# Fitting a nanobody to the helices of FliT

The surface covered here, on the Clostridium flagellar protein FliT, is mostly helical, with patches of isoleucine and leucine lying among acidic and amide side chains. The binder is a nanobody that meets it with all three of its CDR loops.

Target sequence: MNELLKEYKDTSLSMVEKVKREEDISSFLKKRDSIINEINSLDIDKQIICDEIKALNIIEIEDELEKLIKNNMLNVKKEIKKIKQSREAYKRYADFNGNALIFSTKR

Starting nanobody: QWQLVESGGGLVQAGGSLRLSCTASGFFLMLLTVGWYRQTAGNEREWVAAISSSGRTDYADSVKGRFTISRDNAKNTVYLQMNSLKPEDTAVYYCAATTSPLARGVGGNTYWGQGTPVTVSS

In silico complex, binder last:
Amino acid sequence: MNELLKEYKDTSLSMVEKVKREEDISSFLKKRDSIINEINSLDIDKQIICDEIKALNIIEIEDELEKLIKNNMLNVKKEIKKIKQSREAYKRYADFNGNALIFSTKR
Amino acid sequence: QWQLVESGGGLVQAGGSLRLSCTASGFFLMLLTVGWYRQTAGNEREWVAAISSSGRTDYADSVKGRFTISRDNAKNTVYLQMNSLKPEDTAVYYCAATTSPLARGVGGNTYWGQGTPVTVSS
């Protein structure tokens, strides 16, 4: 269990660096999913898991990761707005790819 | 096997309050972003609110100031306090947990509960 949480931490730190460089993190999200599934398959007291998460400072890394991703999404939203304004000038070819920032709300 | 179980739904008069609970069994929520969604018949699920693993919250414009999401990691539970309820809030409410680091999840796996119905009468 501790080794799995250390791997979760290391993966999350790698994601922080990738987000700072505006690089793709999808494989790291999948890796974190796998680690969580492994931890949940262990018959271990949840309080022990919670205490180790705190001891490894994983929540602080989660907070930083969220801030960085949020900032990148805001920047992408600004760029989509600029693209929409430019595409309105070309009425013959009204073609929008905008929604990456708002939702993948379709099932 | 893991699951999310919603509770606290029911019938309430307009202007009233309900508190929904979403409790995980068979897994822990502490590292997950948890959100509430709602759905009326024939429509897509609408995002309502979310809380990240670090405790950051976000809300849909339609519920800001009336709904509050919170988490209690010791109870492995997330709450949605719904105040000043309106007939438009009538829906089946679902909780969802995701490994996405965002309060409003994009990417990662999403795990859904079965839903709890809320009816707000005028």

Every structure and every effect on binding below is a computed prediction, presumably a reasonable guess but not a measurement. Residues are numbered sequentially along each chain, rather than by an antibody scheme. Each design is built on, and compared with, the best so far, called the current lead.

## CDR1 and the surrounding loops

The first design puts glutamine in place of Leu31 in CDR1 and methionine in place of Ser53 in CDR2. Leu31 rests against target Tyr8 and Ile53, while Ser53 only grazes target Ile59 and Glu62. The pair is predicted to destabilize the complex. Gln31 meets target Ile36 and Ile53, and Met53 reaches target Ile53, Ile58 and Glu62, but binder Phe28 and Met30 lose some packing. A polar amide may suit this hydrophobic patch poorly, or methionine may crowd it.

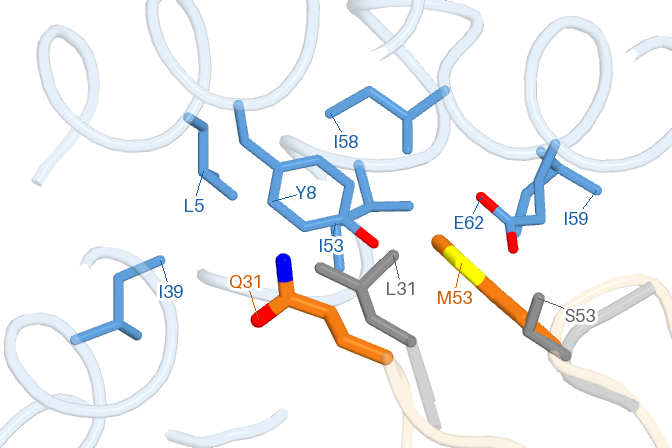
Glutamine in place of Leu31 and methionine in place of Ser53 near target Tyr8, Ile53 and Glu62, with old side chains gray, new ones orange and target residues blue. These views use one predicted model apiece and draw its polar contacts as dashes; the discussion ignores those that don't recur across predictions.

Next comes histidine in place of Tyr111, a CDR3 residue that brushes target Asn37. The modelled interaction is essentially unchanged. His111 finds no steady partner, suggesting that this position is peripheral.

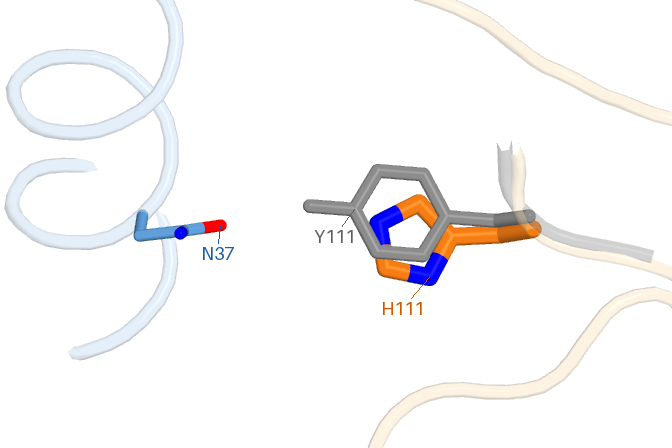
Histidine in place of Tyr111, near target Asn37.

Tyrosine in place of Leu31 and threonine in place of Ser53 revisit the leucine on target Tyr8 and Ile53 and the serine near target Ile59 and Glu62. The calculation strongly disfavors this design. It yields no reliable binding arrangement, so contacts cannot explain the result.

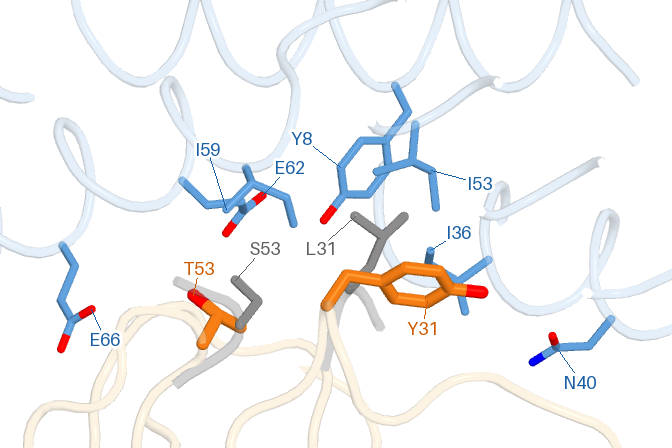
Tyrosine in place of Leu31 and threonine in place of Ser53, with target Tyr8, Ile53 and Glu62.

Another design has tyrosine in place of Phe28 and, in CDR3, isoleucine in place of Leu102. Phe28 lies against target Ile39, Ile49 and Ile53, its backbone hydrogen-bonded to Asn40; Leu102 touches target Ile69 and Met73. Predicted stability stays about level. Tyr28 leaves target Ile53 but packs against Asn40 and Lys46 and bonds to the Ile44 backbone, while Ile102 adds target Lys70. These conservative changes may exchange contacts of similar value.

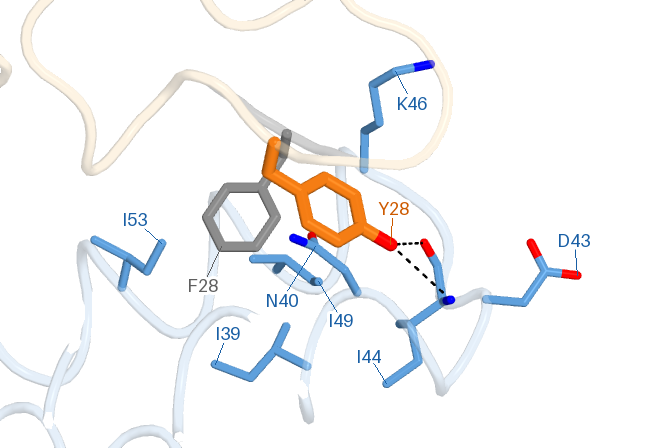
Tyrosine in place of Phe28, among target Ile39, Asn40, Ile44 and Ile49.

Tryptophan in place of Arg56 in CDR2 accompanies arginine in place of Thr99 in CDR3. Arg56 forms salt bridges with target Asp63 and Glu66, close to the like-charged Lys67; Thr99 hydrogen-bonds to target Asp33 and touches Ile36. The calculation shows no clear preference. Trp56 leans on target Lys70, and Arg99 makes a salt bridge to target Asp33 and a hydrogen bond to Asn37. Gains may offset losses, or both may be small.

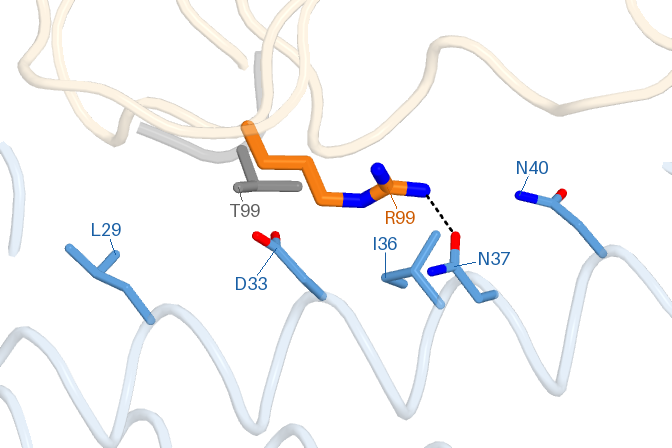
Arginine in place of Thr99, beside target Asp33, Ile36 and Asn37.

Tryptophan in place of Phe28 enlarges the ring that sits on target Ile39, Ile49 and Ile53. The modelled interaction hardly changes. Trp28 keeps the backbone bond to target Asn40 and lies against Asn40, Lys46 and Ile49, so the site appears to accept various aromatic rings.

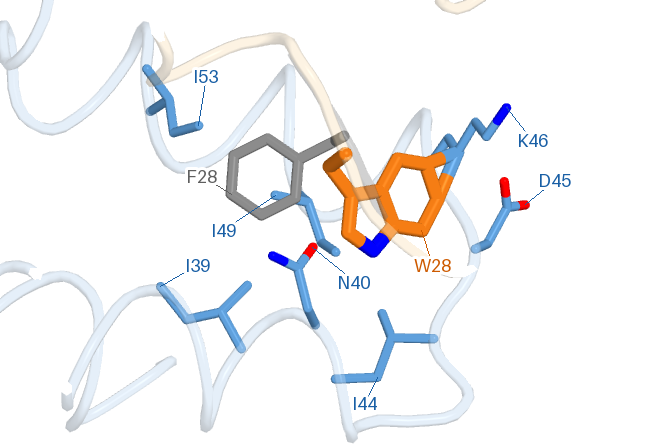
Tryptophan in place of Phe28, near target Asn40, Lys46 and Ile49.

The starting nanobody, still the current lead, next receives valine in place of Met30, which stretches across target Cys50, Ile53, Lys54 and Ile59. This substitution is predicted to stabilize the complex and is carried forward. Val30 touches only target Cys50 and Ile53. Elsewhere, binder Leu32 gains packing on target Ile36 and binder Ser53 bonds to target Glu62, although binder Phe28 and Pro101 lose some contact. A compact, less flexible side chain may let the loops settle better.

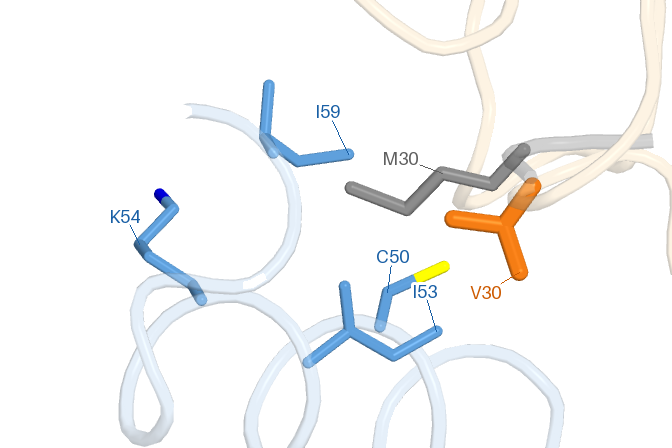
Valine in place of Met30, beside target Cys50, Ile53, Lys54 and Ile59.

## CDR3 and the acidic patch facing CDR2

Valine in place of Ser53 is now paired with phenylalanine in place of Pro101. In the current lead, Ser53 bonds to target Glu62, and Pro101 in CDR3 touches target Leu29 and Ile69. The modelled interaction gets stronger, and both substitutions stay. Val53 rests against target Glu62, while Phe101 spreads over target Met15, Leu29, Arg32, Leu65, Glu66 and Ile69; binder Leu32 and Leu102 lose their packing. The ring plausibly fills space that proline cannot, though its effect is not separated from valine's.

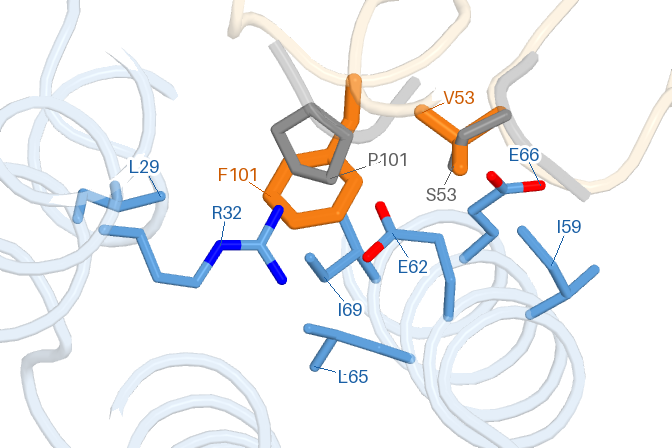
Phenylalanine in place of Pro101 and valine in place of Ser53, with target Leu29, Glu62, Leu65 and Ile69.

The following design has asparagine in place of Thr33, a CDR1 residue without a steady partner, and serine in place of Thr99, which contacts target Asp33 and Ile36. It is favored by the calculation and becomes the current lead. Asn33 just reaches target Glu66, Ser99 sheds threonine's packing but keeps the hydrogen bond to target Asp33, and binder Phe101 leaves target Met15. These contacts do not readily explain the gain.

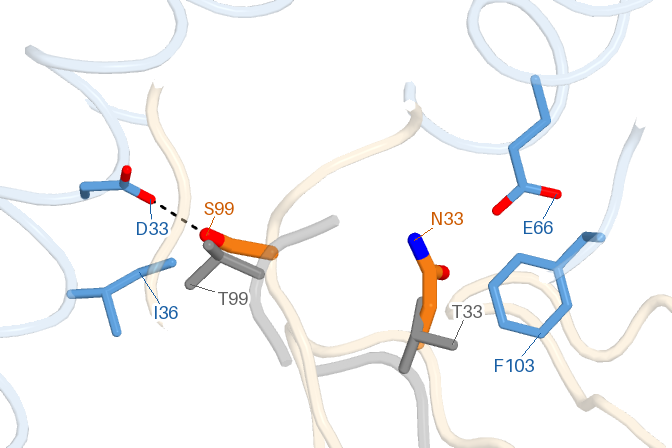
Serine in place of Thr99 and asparagine in place of Thr33, with target Asp33, Ile36 and Glu66.

Histidine in place of Arg56 alters the residue that bridges to target Asp63 and Glu66. The complex is predicted to be about as stable as before. His56 merely skims target Glu66, so the salt bridges seem to add little, perhaps because desolvation and repulsion from target Lys67 offset them.

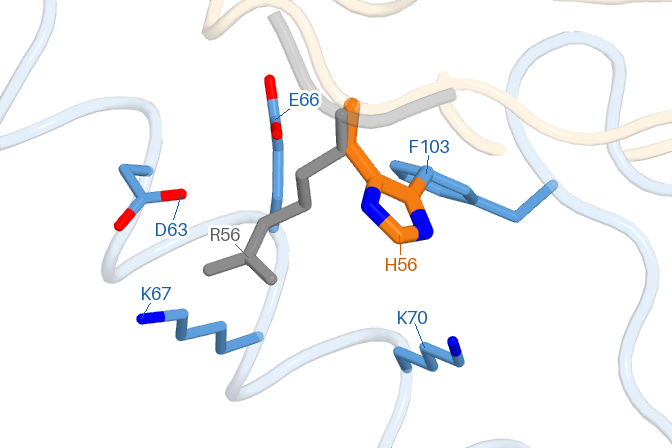
Histidine in place of Arg56, near target Asp63, Glu66 and Lys67.

Tyrosine in place of Leu31 is then combined with proline in place of Gly108 in CDR3. Leu31 nestles among target Tyr8, Ile36 and Ile53, and the Gly108 backbone bonds to target Asp33. The modelled interaction gets weaker. The nanobody shifts: Tyr31 loses target Tyr8, Pro108 has no steady contact, and binder Phe27 and Phe28 release target Asn40, though binder Asn109 gains a bond to target Asp33. Tyrosine may be too bulky, which fits both designs containing it, but proline's restricted backbone could also contribute.

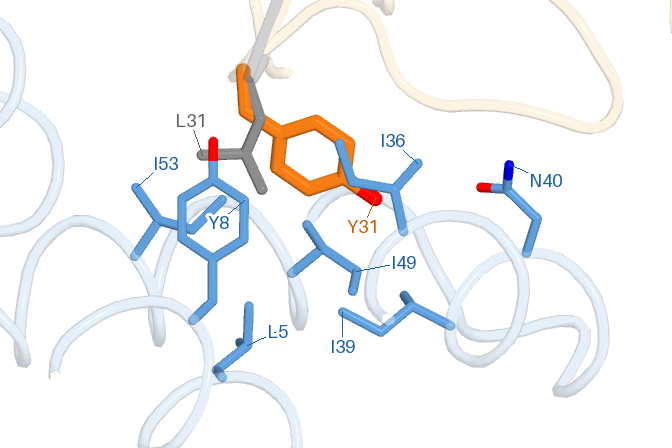
Tyrosine in place of Leu31, among target Tyr8, Ile36 and Ile53.

Aspartate in place of Arg56 and arginine in place of Ser99 change, respectively, the partner of target Asp63 and Glu66 and that of target Asp33. The calculation disfavors the combination. In a shifted complex, Asp56 sits near target Asp63, Arg99 meets target Ile36 and Asn37 instead of Asp33, and binder Ser52 and Ser54 lose bonds to target Glu66. Repulsion between acids and loss of the Asp33 contact, which the earlier Arg99 design retains, are both plausible causes.

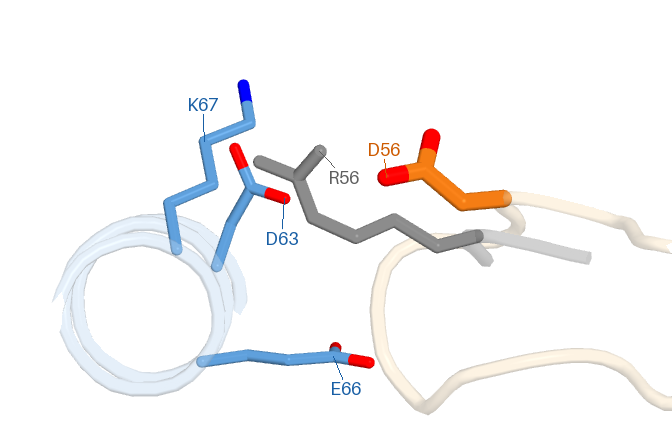
Aspartate in place of Arg56, near target Asp63, Glu66 and Lys67.

## Along CDR2 and CDR3

Methionine in place of Ile51 changes a CDR2 residue with no lasting target contact. Predicted stability is much the same. Met51 also lacks a partner, which probably explains the indifference.

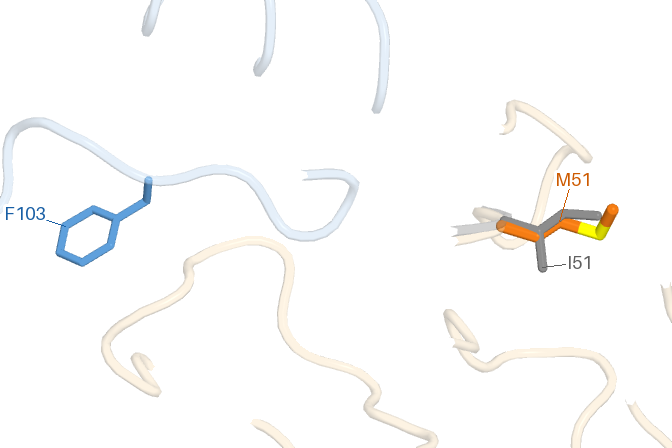
Methionine in place of Ile51, with target Phe103.

Serine in place of Arg56 shortens the side chain lying among target Asp63, Glu66 and Lys67. It is neither favored nor disfavored by the calculation. Ser56 only brushes target Glu66, further evidence that arginine is dispensable here.

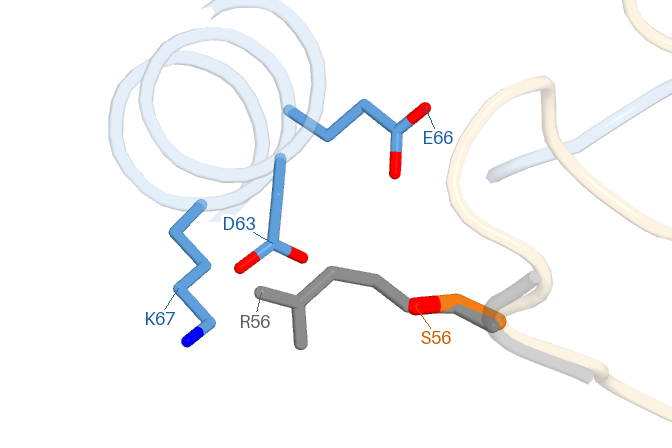
Serine in place of Arg56, near target Asp63, Glu66 and Lys67.

In CDR3, histidine in place of Asn109 replaces an amide hydrogen-bonded to target Asn37. The modelled interaction holds steady. His109 loses that bond and grazes target Asp33, implying that the bond is worth little.

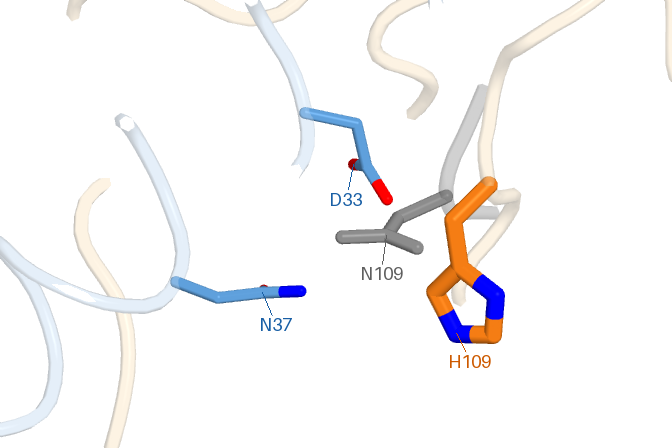
Histidine in place of Asn109, beside target Asp33 and Asn37.

Aspartate in place of Tyr59, a CDR2 residue without steady contact, comes with glutamine in place of Asn109, the partner of target Asn37. The calculation finds little difference. Asp59 remains unengaged, while Gln109 keeps the bond to target Asn37 and adds one from its backbone to target Asp33. Both positions appear tolerant.

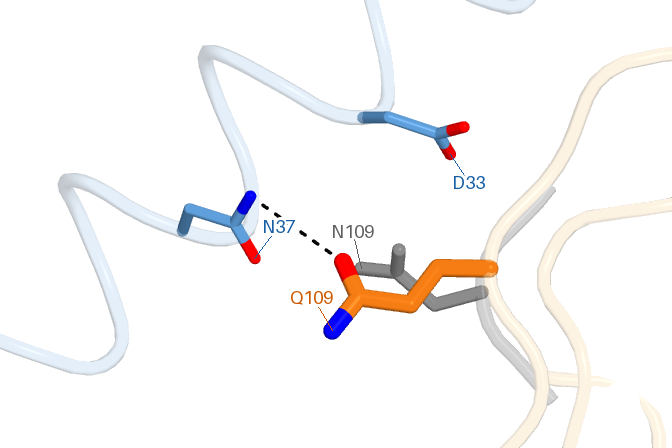
Glutamine in place of Asn109, beside target Asp33 and Asn37.

Another design puts glycine in place of both Ser54 and Phe101. Ser54 hydrogen-bonds to target Asp63 and Glu66, and Phe101 now covers target Leu29, Glu62, Leu65, Glu66 and Ile69. The pair is predicted to destabilize the complex greatly. The nanobody moves, and the glycines make only glancing contacts. Lost hydrogen bonds, lost packing and added flexibility may all contribute.

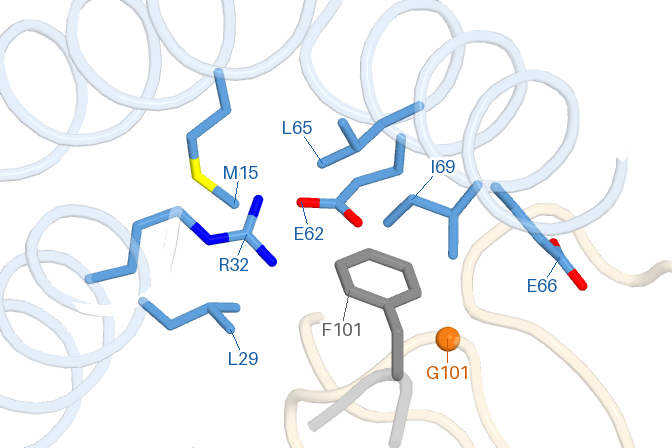
Glycine in place of Phe101, with target Leu29, Leu65, Glu66 and Ile69.

Valine in place of Ser99 changes the side chain that bonds to target Asp33. The modelled interaction gets much weaker. Val99 presses against target Asp33 and Ile36, the nanobody shifts, and binder Asn109 loses its bond to target Asn37. Valine resembles the original threonine in shape, so the likely cost is covering a carboxylate without offering it a hydrogen bond.

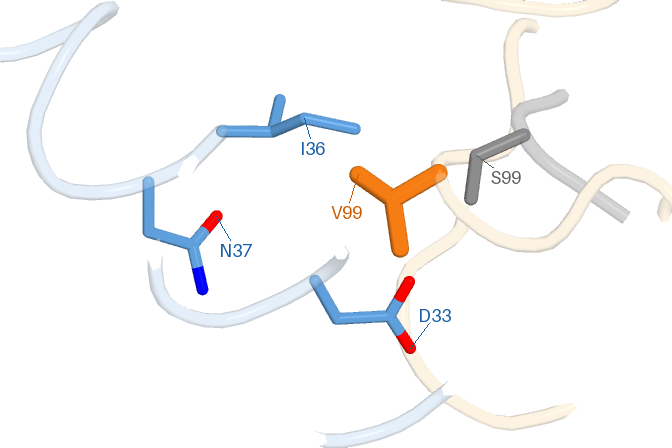
Valine in place of Ser99, beside target Asp33, Ile36 and Asn37.

## The whole interface

The best design carries Val30, Asn33, Val53, Ser99 and Phe101. The calculation strongly favors it over the starting nanobody and predicts its interface with confidence.

Final nanobody: QWQLVESGGGLVQAGGSLRLSCTASGFFLVLLNVGWYRQTAGNEREWVAAISVSGRTDYADSVKGRFTISRDNAKNTVYLQMNSLKPEDTAVYYCAATSSFLARGVGGNTYWGQGTPVTVSS

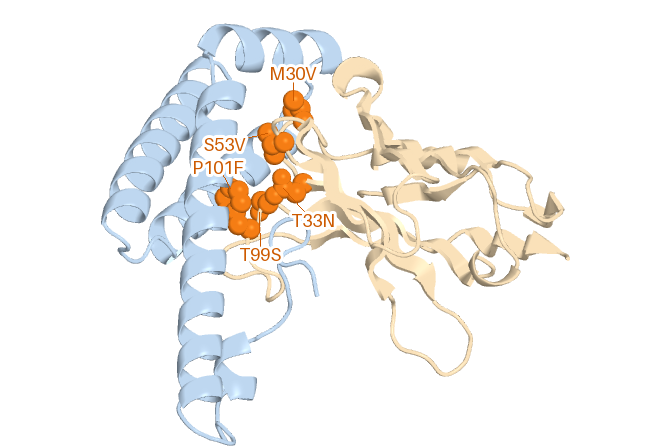
The final complex, with the target pale blue, the binder pale orange and side chains that differ from the start as orange spheres.

On the hydrophobic patch around target Ile53, the predictions favor compact valine at binder position 30 and leucine at 31, with phenylalanine, tyrosine or tryptophan accepted at 28. They favor binder Phe101 over target Leu29, Leu65 and Ile69, together with binder Val53. For the target's acids, they favor small hydrogen-bond donors: binder Ser99 facing Asp33, and probably binder Ser54 facing Asp63 and Glu66. Binder positions 51, 56, 59, 109 and 111 appear more permissive.

The clearest thing to avoid, by these predictions, is nonpolar valine at binder position 99. Paired substitutions also argue, less directly, against glutamine or tyrosine at 31, aspartate at 56, proline at 108, and glycine at 54 and 101.